# Mutating a minibinder against a PemK/MazF toxin

The starting design was a helical minibinder of 77 residues, and the prediction could not settle how it sat on its target, a type II toxin-antitoxin system PemK/MazF family toxin from Frankia sp. CiP3. All structures and effects here came from computing and comparing modelled interfaces, not from measurement.

Target sequence: MTPGEVLLVDLEPVTGNEQGGLRPAVVISNTGYDQLVAGRLLVVCPITSRDRELAHHVPVTRAPTHRLNRPSWVMCEQPRTISSRRVNRSLGTLTPADVDRVATVVHRLLHRG

Starting binder: SEEEDRKYVEKIVKEALKELKKAKSVKEAKKIFYKYLKKFKNDKKLITLFLETFGEKISNHSKMSLAFLSIIEKLSQ

Backbone model:
């Protein structure tokens, strides 16, 4: 799995108000991460169809490379670690520009620690 | 043995999670995680097993997932 791939994934309910069930999400873990965990884990950011006007929610550009058919936002502050077994199917890939925006926001959050 | 390694790792993961659930920031979670990671003294087999077991257990915690991603990216360099 490569960064920017949009997947339909089975997310477990989390503490608080985070969603469970089959939901779209974008891969943010890179090839080095994948090799280290022997392909068993990936890190994803959930995608929502609700505009909450949050700085860490990156709007998704509509494109033929993915099947997000509704206005969508990447919730960069809510990364989830999931087993690769939870992946239902691919919905395509974000545009390169959107992948860069997501990576930038996630990188900023990692450094604010 | 593999079974002994798995039991040891599961014990350490359980202890780490108990402490991590009390963490109030990504920075604090990272410090706790590194403390537990040091218990494996650079044994790559145990570290890999720990990461797999821990990753499965933290899937519902955004703060811990972010801390874990940060640690893995550092270790993969």
């Amino acid at each position: 799995m490569t960064p920017g791939e949009v997947l339909l994934v089975d997310l477990e309910p989390v503490t608080g108000n985070e969603q469970g069930g089959l939901r779209p999400a974008v891969v943010i873990s890179n090839t080095g991460y994948d090799q280290l965990v022997a392909g068993r884990l990936l890190v994803v950011c959930p995608i929502t169809s609700r505009d909450r006007e949050l700085a860490h929610h990156v709007p998704v550009t509509r494109a033929p490379t993915h099947r997000l058919n509704r206005p969508s936002w990447v919730m960069c502050e809510q990364p989830r670690t999931i087993s690769s077994r939870r992946v239902n199917r691919s919905l395509g890939t974000l545009t390169p520009a959107d992948v860069d925006r997501v990576a930038t926001v996630v990188h900023r959050l990692l450094h604010r620690g | 043995s593999e079974e002994e390694d798995r039991k040891y790792v599961e014990k350490i993961v359980k202890e780490a999670l108990k402490e991590l659930k009390k963490a109030k920031s990504v920075k604090e979670a990272k410090k706790i995680f590194y403390k537990y990671l040091k218990k494996f003294k650079n044994d790559k087999k145990l570290i890999t097993l720990f990461l797999e077991t821990f990753g499965e257990k933290i899937s519902n915690h955004s703060k811990m997932s972010l801390a874990f991603l940060s640690i893995i990216e550092k270790l993969s360099q």

Mutated residues always belong to the binder, and the partners they touch belong to the target.

## Leu51Met and Glu52Lys

The first variant put methionine in place of Leu51 and lysine in place of Glu52, both in helix 3. With these mutations, the modelled complex stayed about as strong as before. Its arrangement remained uncertain, and the starting design was kept.

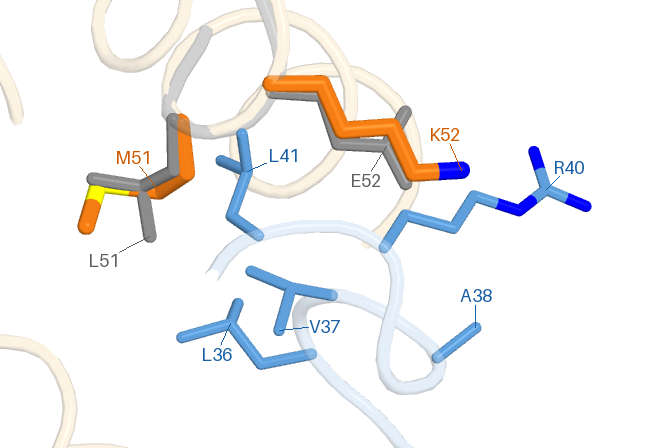
Leu51Met and Glu52Lys near target Val37 and Arg40, with old side chains gray, new ones orange and target residues blue. Throughout, dashed lines are the polar contacts of just the one model drawn; a bond that most other predictions lack is treated as absent in the text.

## Phe68Leu and Glu73Gln

Helix 4 received leucine in place of Phe68 and glutamine in place of Glu73. The predicted binding verdict: worsened. Without a reliable placement, no contacts could explain why.

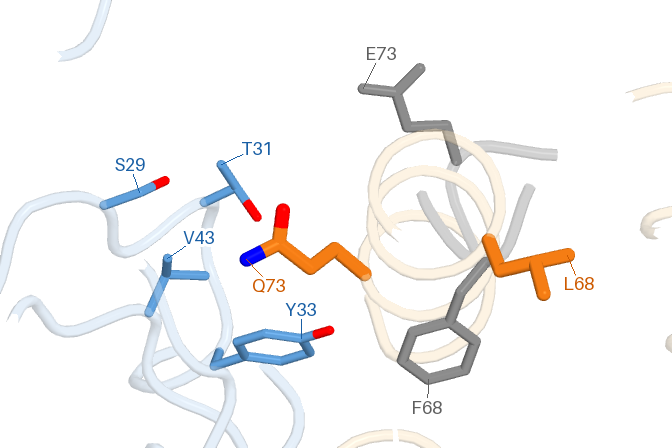
Phe68Leu and Glu73Gln near target Tyr33 and Val43, with the old binder overlaid on the new pose.

## Gly55Leu and Ser65Tyr

Leucine went in place of Gly55 in helix 3, and tyrosine in place of Ser65 in helix 4. Within the binder, these changes decreased predicted affinity for the target. Both added bulk, but where it lay was unresolved.

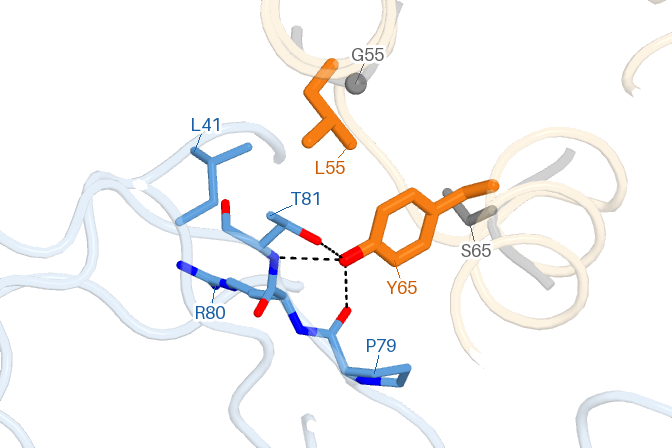
Gly55Leu and Ser65Tyr near target Leu41 and Thr81, with the old binder overlaid on the new pose.

## Thr48Gln and Ile72Leu

This variant had glutamine in place of Thr48 in helix 3 and leucine in place of Ile72 in helix 4. Owing to the pair, the modelled complex strengthened, giving a new best design so far.

The binder now had a definite position. Leu72 rested against target Tyr33 and Leu36, while Gln48 grazed Gln35 through Ala38. Leucine's shape may have suited that hydrophobic patch, and both new residues favor helices more than their predecessors, but neither was tested alone.

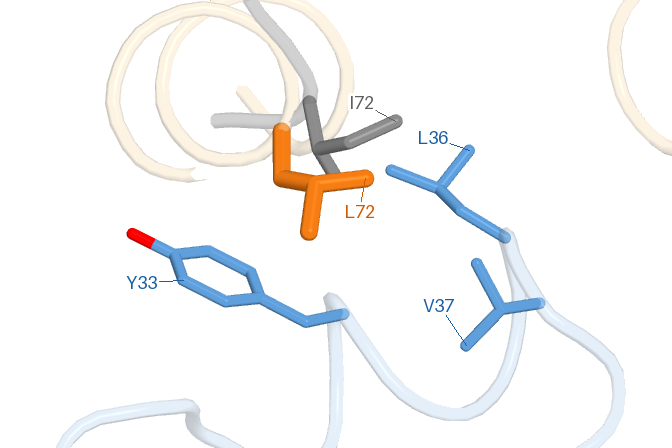
Ile72Leu beside target Tyr33, Leu36 and Val37.

## Gln48Arg and Leu69Ile

Arginine went in place of the lightly engaged Gln48, and isoleucine in place of Leu69, which lay against target Ile28, Tyr33, Val43 and Leu110. The computed binding verdict: worsened. The placement became uncertain again, perhaps because branching near the backbone fitted this hydrophobic patch poorly, though arginine could also have been responsible.

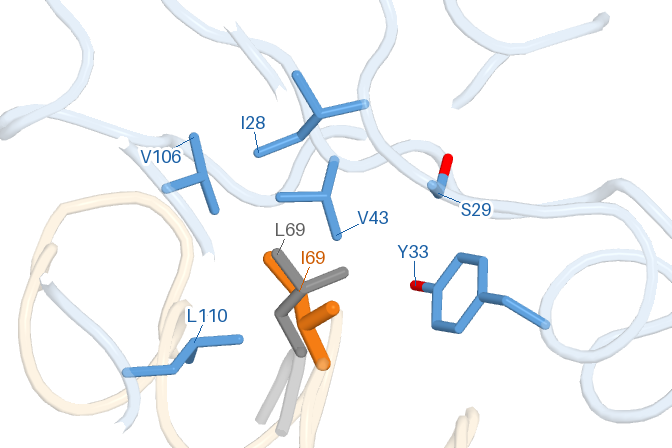
Leu69Ile among target Ile28, Tyr33, Val43 and Leu110.

## Ser25Gln

Glutamine went in place of Ser25, a loop residue that skimmed target Gly113. The change left predicted affinity about the same and was dropped. Gln25 found no lasting partner, and new contacts elsewhere, with target Arg40 and Gly32, brought no clear benefit.

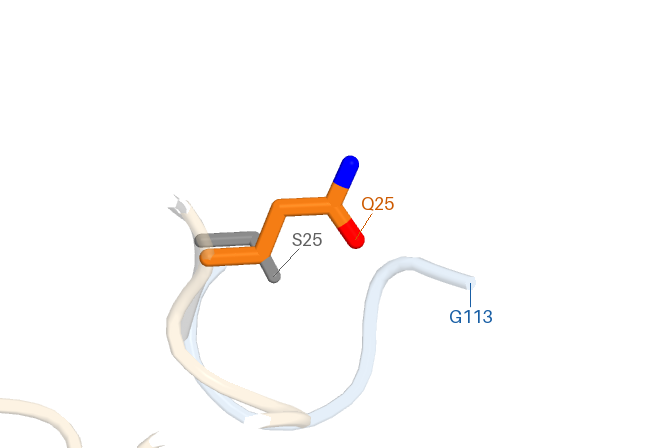
Ser25Gln near target Gly113.

## Ser65Arg and Leu69Glu

Arginine in place of Ser65 came with glutamate in place of Leu69, on the hydrophobic patch. Ser65 had touched target Pro79 and Arg80 and hydrogen-bonded to Thr81. Owing to these mutations, the modelled complex weakened greatly and lost its defined arrangement. Burying a negative charge and setting a positive one beside target Arg80 were both plausible costs.

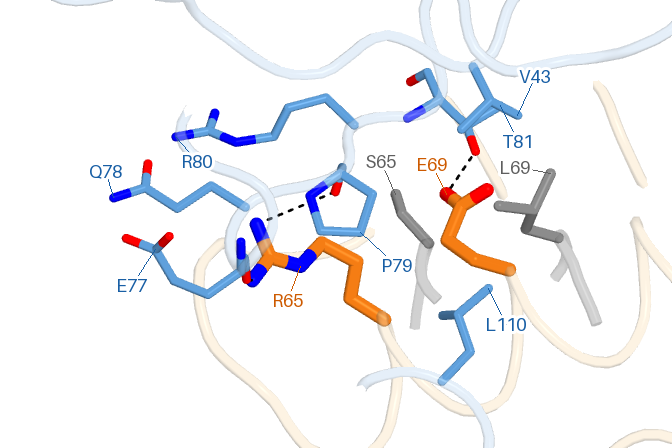
Ser65Arg and Leu69Glu with target Val43, Arg80, Thr81 and Leu110.

## Asn60Thr and Leu69Ala

Threonine went in place of Asn60, a loop residue brushing target Leu11 through Pro13 and Arg80, and alanine in place of Leu69. The predicted binding verdict: much worse. No dependable placement emerged. Alanine was probably too small to cover leucine's patch, although threonine may have contributed.

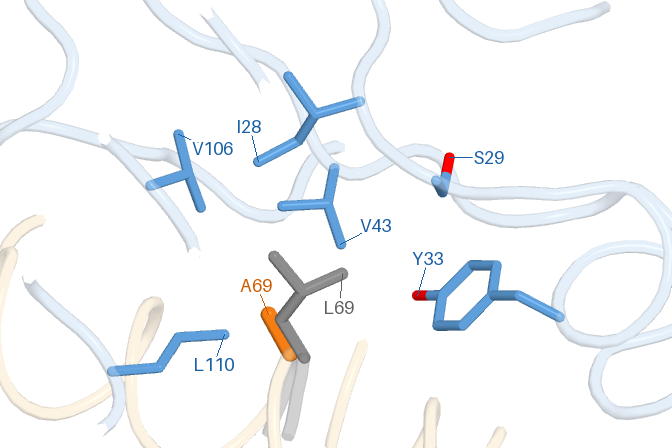
Leu69Ala among target Ile28, Tyr33, Val43 and Leu110.

## Gln48Trp, Glu52Leu, Asn60Thr and Ser62Glu

This variant carried tryptophan in place of Gln48, leucine in place of Glu52, threonine in place of Asn60 and glutamate in place of Ser62. Glu52 had touched target Val37 and formed a salt bridge with Arg40, while Ser62 had met Gln78 and hydrogen-bonded to Pro79's backbone. Together the changes decreased predicted affinity. The binder's position was unclear, and no single cause could be identified.

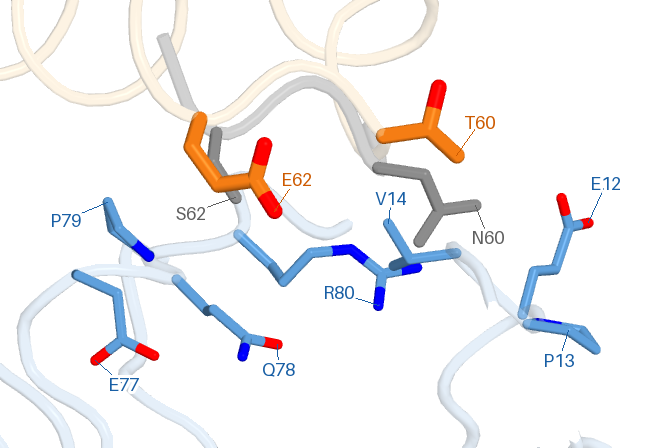
Asn60Thr and Ser62Glu near target Glu12, Pro13, Gln78 and Pro79.

## Glu52Ile and Ser59Gly

Helix 3 received isoleucine in place of Glu52, the salt-bridge partner of target Arg40, and glycine in place of Ser59, which only grazed Thr81. Owing to the pair, the modelled complex strengthened greatly, and both were carried forward.

Ile52 lay against target Val37 and Arg40, and Gly59 made a backbone-to-backbone hydrogen bond with Thr81. Nonpolar packing may have outweighed the salt bridge, while losing a side chain perhaps let the two backbones approach.

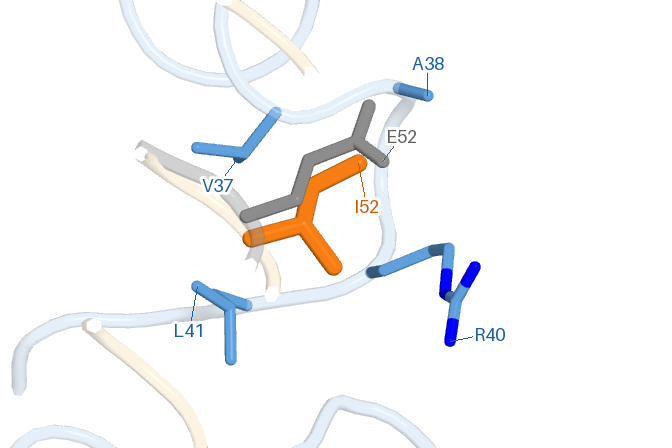
Glu52Ile beside target Val37, Arg40 and Leu41.

## Lys30Trp, Leu51Gln, Leu69Phe and Leu72Ile

Tryptophan went in place of Lys30, glutamine in place of Leu51, phenylalanine in place of Leu69 and isoleucine in place of Leu72. Lys30 had brushed target Leu110, and Leu51 had brushed Leu36, Val37 and Leu41; the other leucines shared Tyr33. The computed binding verdict: much worse. The placement became unreliable, possibly because phenylalanine crowded the hydrophobic patch, though any of the mutations could have mattered.

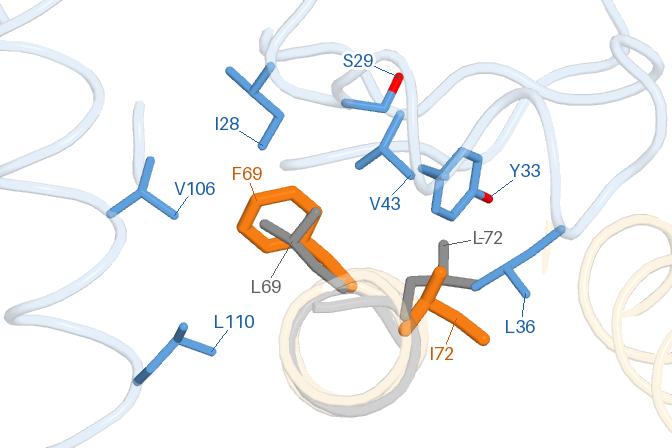
Leu69Phe and Leu72Ile with target Tyr33, Leu36, Val43 and Leu110.

## Ser65Val and Phe68Tyr

Valine went in place of Ser65, which hydrogen-bonded to target Thr81, and tyrosine in place of Phe68, which touched Leu41 and Thr81. Within the binder, these changes increased predicted affinity, and both were kept.

Val65 nestled against target Pro79, Arg80 and Thr81, and Tyr68 also met Thr81. Among other shifts, binder Gly55 gained a backbone hydrogen bond to Thr81. Packing and this new bond may have more than repaid the loss of serine's bonds.

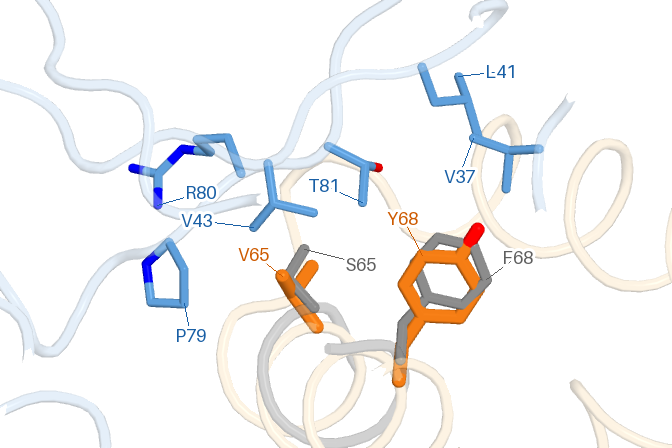
Ser65Val and Phe68Tyr with target Leu41, Pro79, Arg80 and Thr81.

## Gly55Glu and Ser76Asp

Glutamate went in place of that Gly55, and aspartate in place of Ser76, which touched target Gly32 and Tyr33. Owing to these mutations, the modelled complex weakened greatly. Its geometry was unresolved, but such close approaches may have left little room for charged groups that need water around them.

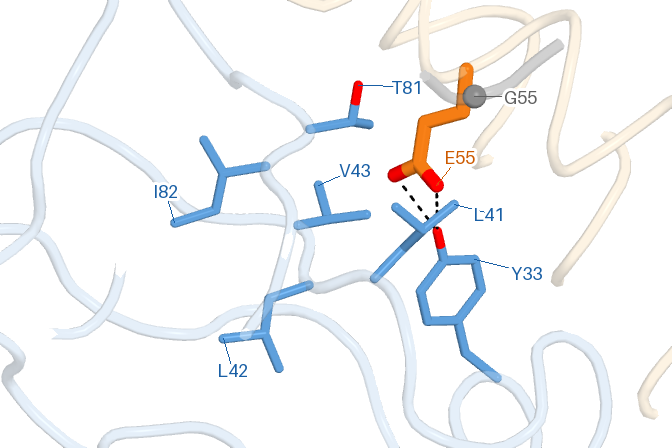
Gly55Glu near target Leu41, Val43 and Thr81.

## Leu72Thr

Threonine went in place of Leu72, which rested on target Tyr33 and Leu36. The predicted binding verdict: improved, making this the best design so far.

Thr72 kept only Tyr33, while binder Leu51 took up Leu36, and binder Ser25 and Val26 settled against Gly113 and Leu110 respectively. Some other contacts were lost, suggesting that the smaller side chain let the whole binder reseat itself.

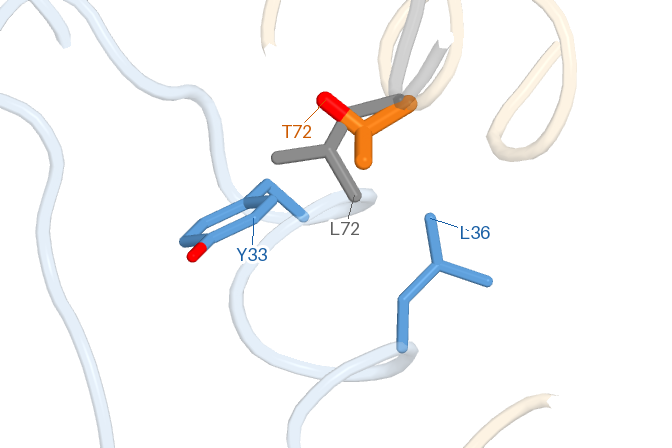
Leu72Thr beside target Tyr33 and Leu36.

## Ser62Pro and Ser76Ala

Helix 4 received proline in place of Ser62, by then hydrogen-bonded to target Glu77's backbone, and alanine in place of Ser76, which touched Gly32 and Leu36. The changes did not appreciably alter predicted affinity and were set aside. Pro62 met Gln78 and Ala76 kept Gly32, but contacts lost at target Leu110 and Thr81 may have offset any gain.

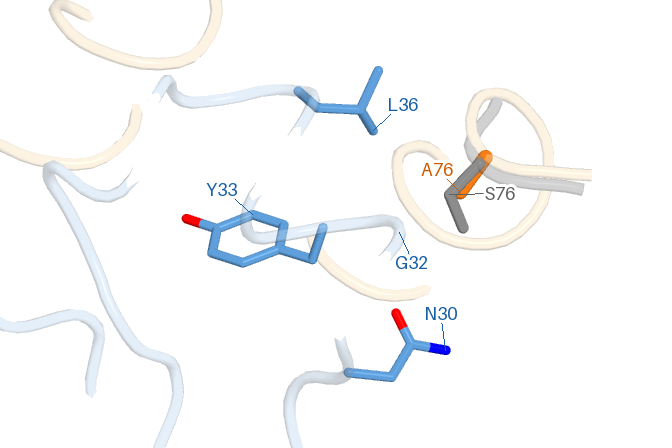
Ser76Ala near target Gly32, Tyr33 and Leu36.

## Ser25Thr, Val26His, Ile32Val and Gln48Ser

This variant had threonine in place of Ser25, histidine in place of Val26, valine in place of Ile32 and serine in place of Gln48. Ser25 had touched target Gly113, and Val26 had touched Leu110. Ile32 had no regular partner, while Gln48 hydrogen-bonded to the backbones of Gln35 and Leu36.

The modelled complex stayed about as strong, so none was kept. His26 bonded to Leu110's backbone and met Arg112, Ser48 bonded only to Leu36, and Thr25 and Val32 made no lasting contact. Gains and losses apparently balanced.

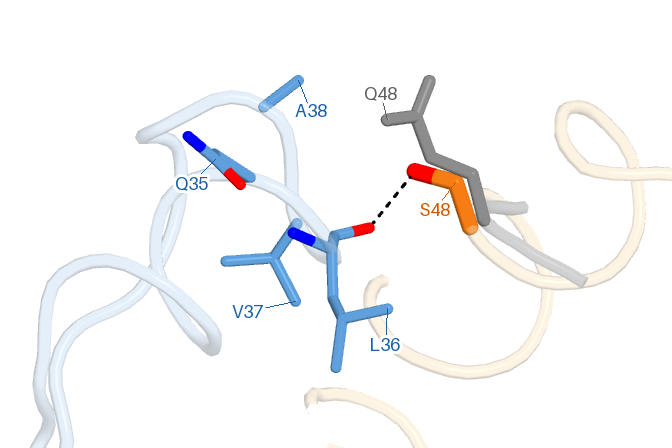
Gln48Ser beside target Gln35 through Ala38.

## Val26His

Histidine in place of Val26, the helix 2 neighbor of target Leu110, was then tested alone. The computed binding verdict: steady, leaving the best design so far unchanged. His26 touched Gly113 instead, seemingly an even trade.

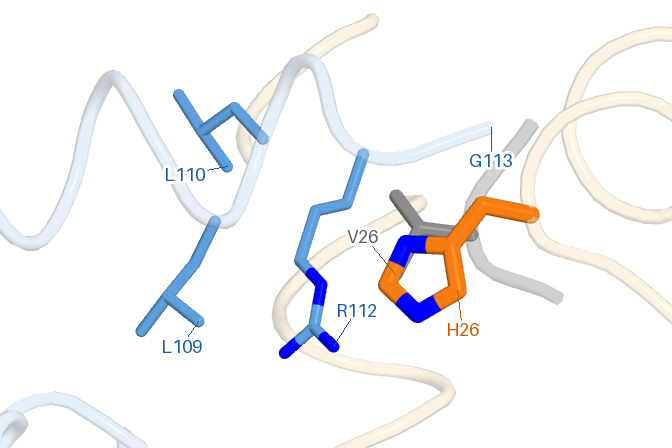
Val26His near target Leu110, Arg112 and Gly113.

## Val26His, Ala29Arg, Ser62Pro and Ser76Ala

This variant combined histidine in place of Val26, arginine in place of Ala29, proline in place of Ser62 and alanine in place of Ser76. Ala29 had no regular partner; Val26 had touched target Leu110, Ser62 had bonded to Glu77, and Ser76 had met Gly32 and Leu36. Together the changes increased predicted affinity, and all were kept.

His26 hydrogen-bonded to the backbones of target Leu109 and Leu110 and leaned on Arg112. Pro62 met Gln78, and Ala76 covered Gly32 and Leu36. Binder Ser70 and Glu73 gained hydrogen bonds to Leu110's backbone and His111 respectively. Arg29 made no lasting contact, yet the other mutations had been neutral in separate variants, so it may have acted indirectly, or they may have needed one another.

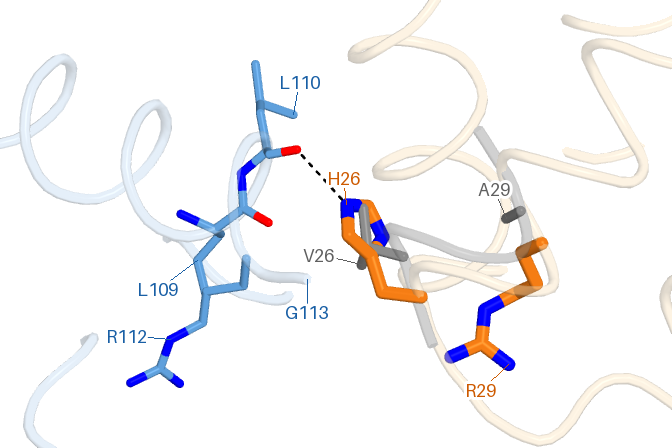
Val26His and Ala29Arg near target Leu109, Leu110 and Arg112.

## Gln48Ser and Gly59Ala

Serine went in place of Gln48, bonded to target Gln35 and Leu36, and alanine in place of Gly59, bonded to Thr81. The modelled complex stayed about as strong, and neither was kept. Ser48 retained the Leu36 bond, while Ala59 only skimmed Pro79 through Thr81. A new contact between binder Val65 and Thr81 perhaps compensated.

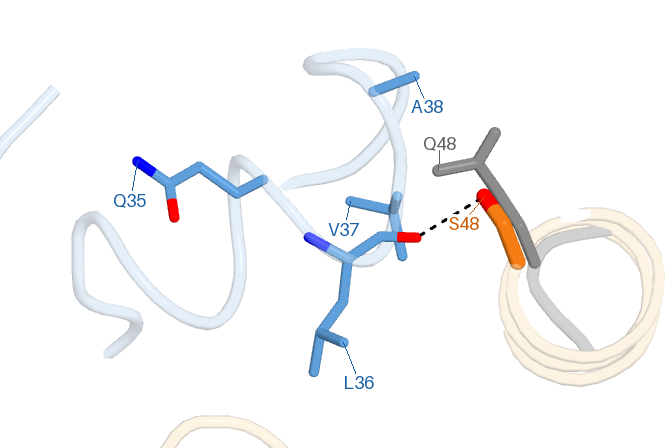
Gln48Ser beside target Gln35, Leu36 and Val37.

## The final design and what the target favors

The best design overall was predicted to bind far better than the start, with a well-defined interface. It carried His26, Arg29, Gln48, Ile52, Gly59, Pro62, Val65, Tyr68, Thr72 and Ala76.

Final binder: SEEEDRKYVEKIVKEALKELKKAKSHKERKKIFYKYLKKFKNDKKLIQLFLITFGEKIGNHPKMVLAYLSITEKLAQ

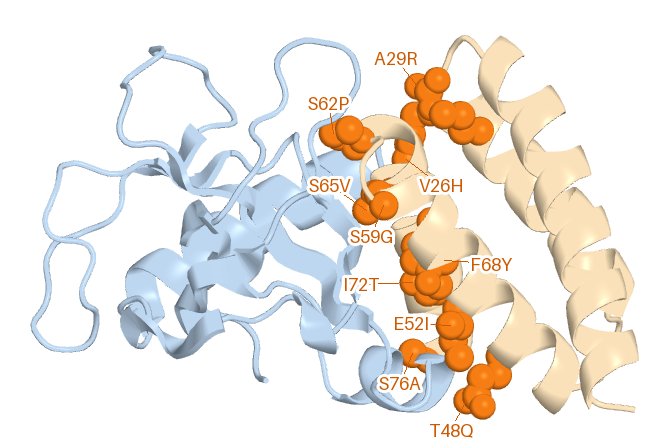
The final complex, with the target pale blue, the binder pale orange and side chains that differ from the start as orange spheres.

The predictions favored an interface carried by binder helices 3 and 4, with moderately sized nonpolar side chains: Leu69 on target Val43 and Leu110, Ile52 on Val37 and Arg40, and Val65 on Pro79 and Arg80. Against target Tyr33, they preferred threonine to leucine at binder position 72, the only gain traced to a single mutation, with Tyr68 hydrogen-bonding alongside.

Around that core, they favored hydrogen bonds to the target's backbone from binder His26, Gln48, Gly59 and Ser70. Histidine at 26 gave no gain alone, however, and serine at 48 with alanine at 59 was tolerated.

They disfavored every variant that replaced Leu69, put a large or charged residue at binder position 55 or 65, or put aspartate at 76. Those mutations always came with others, so each is a likely hazard rather than an isolated cause.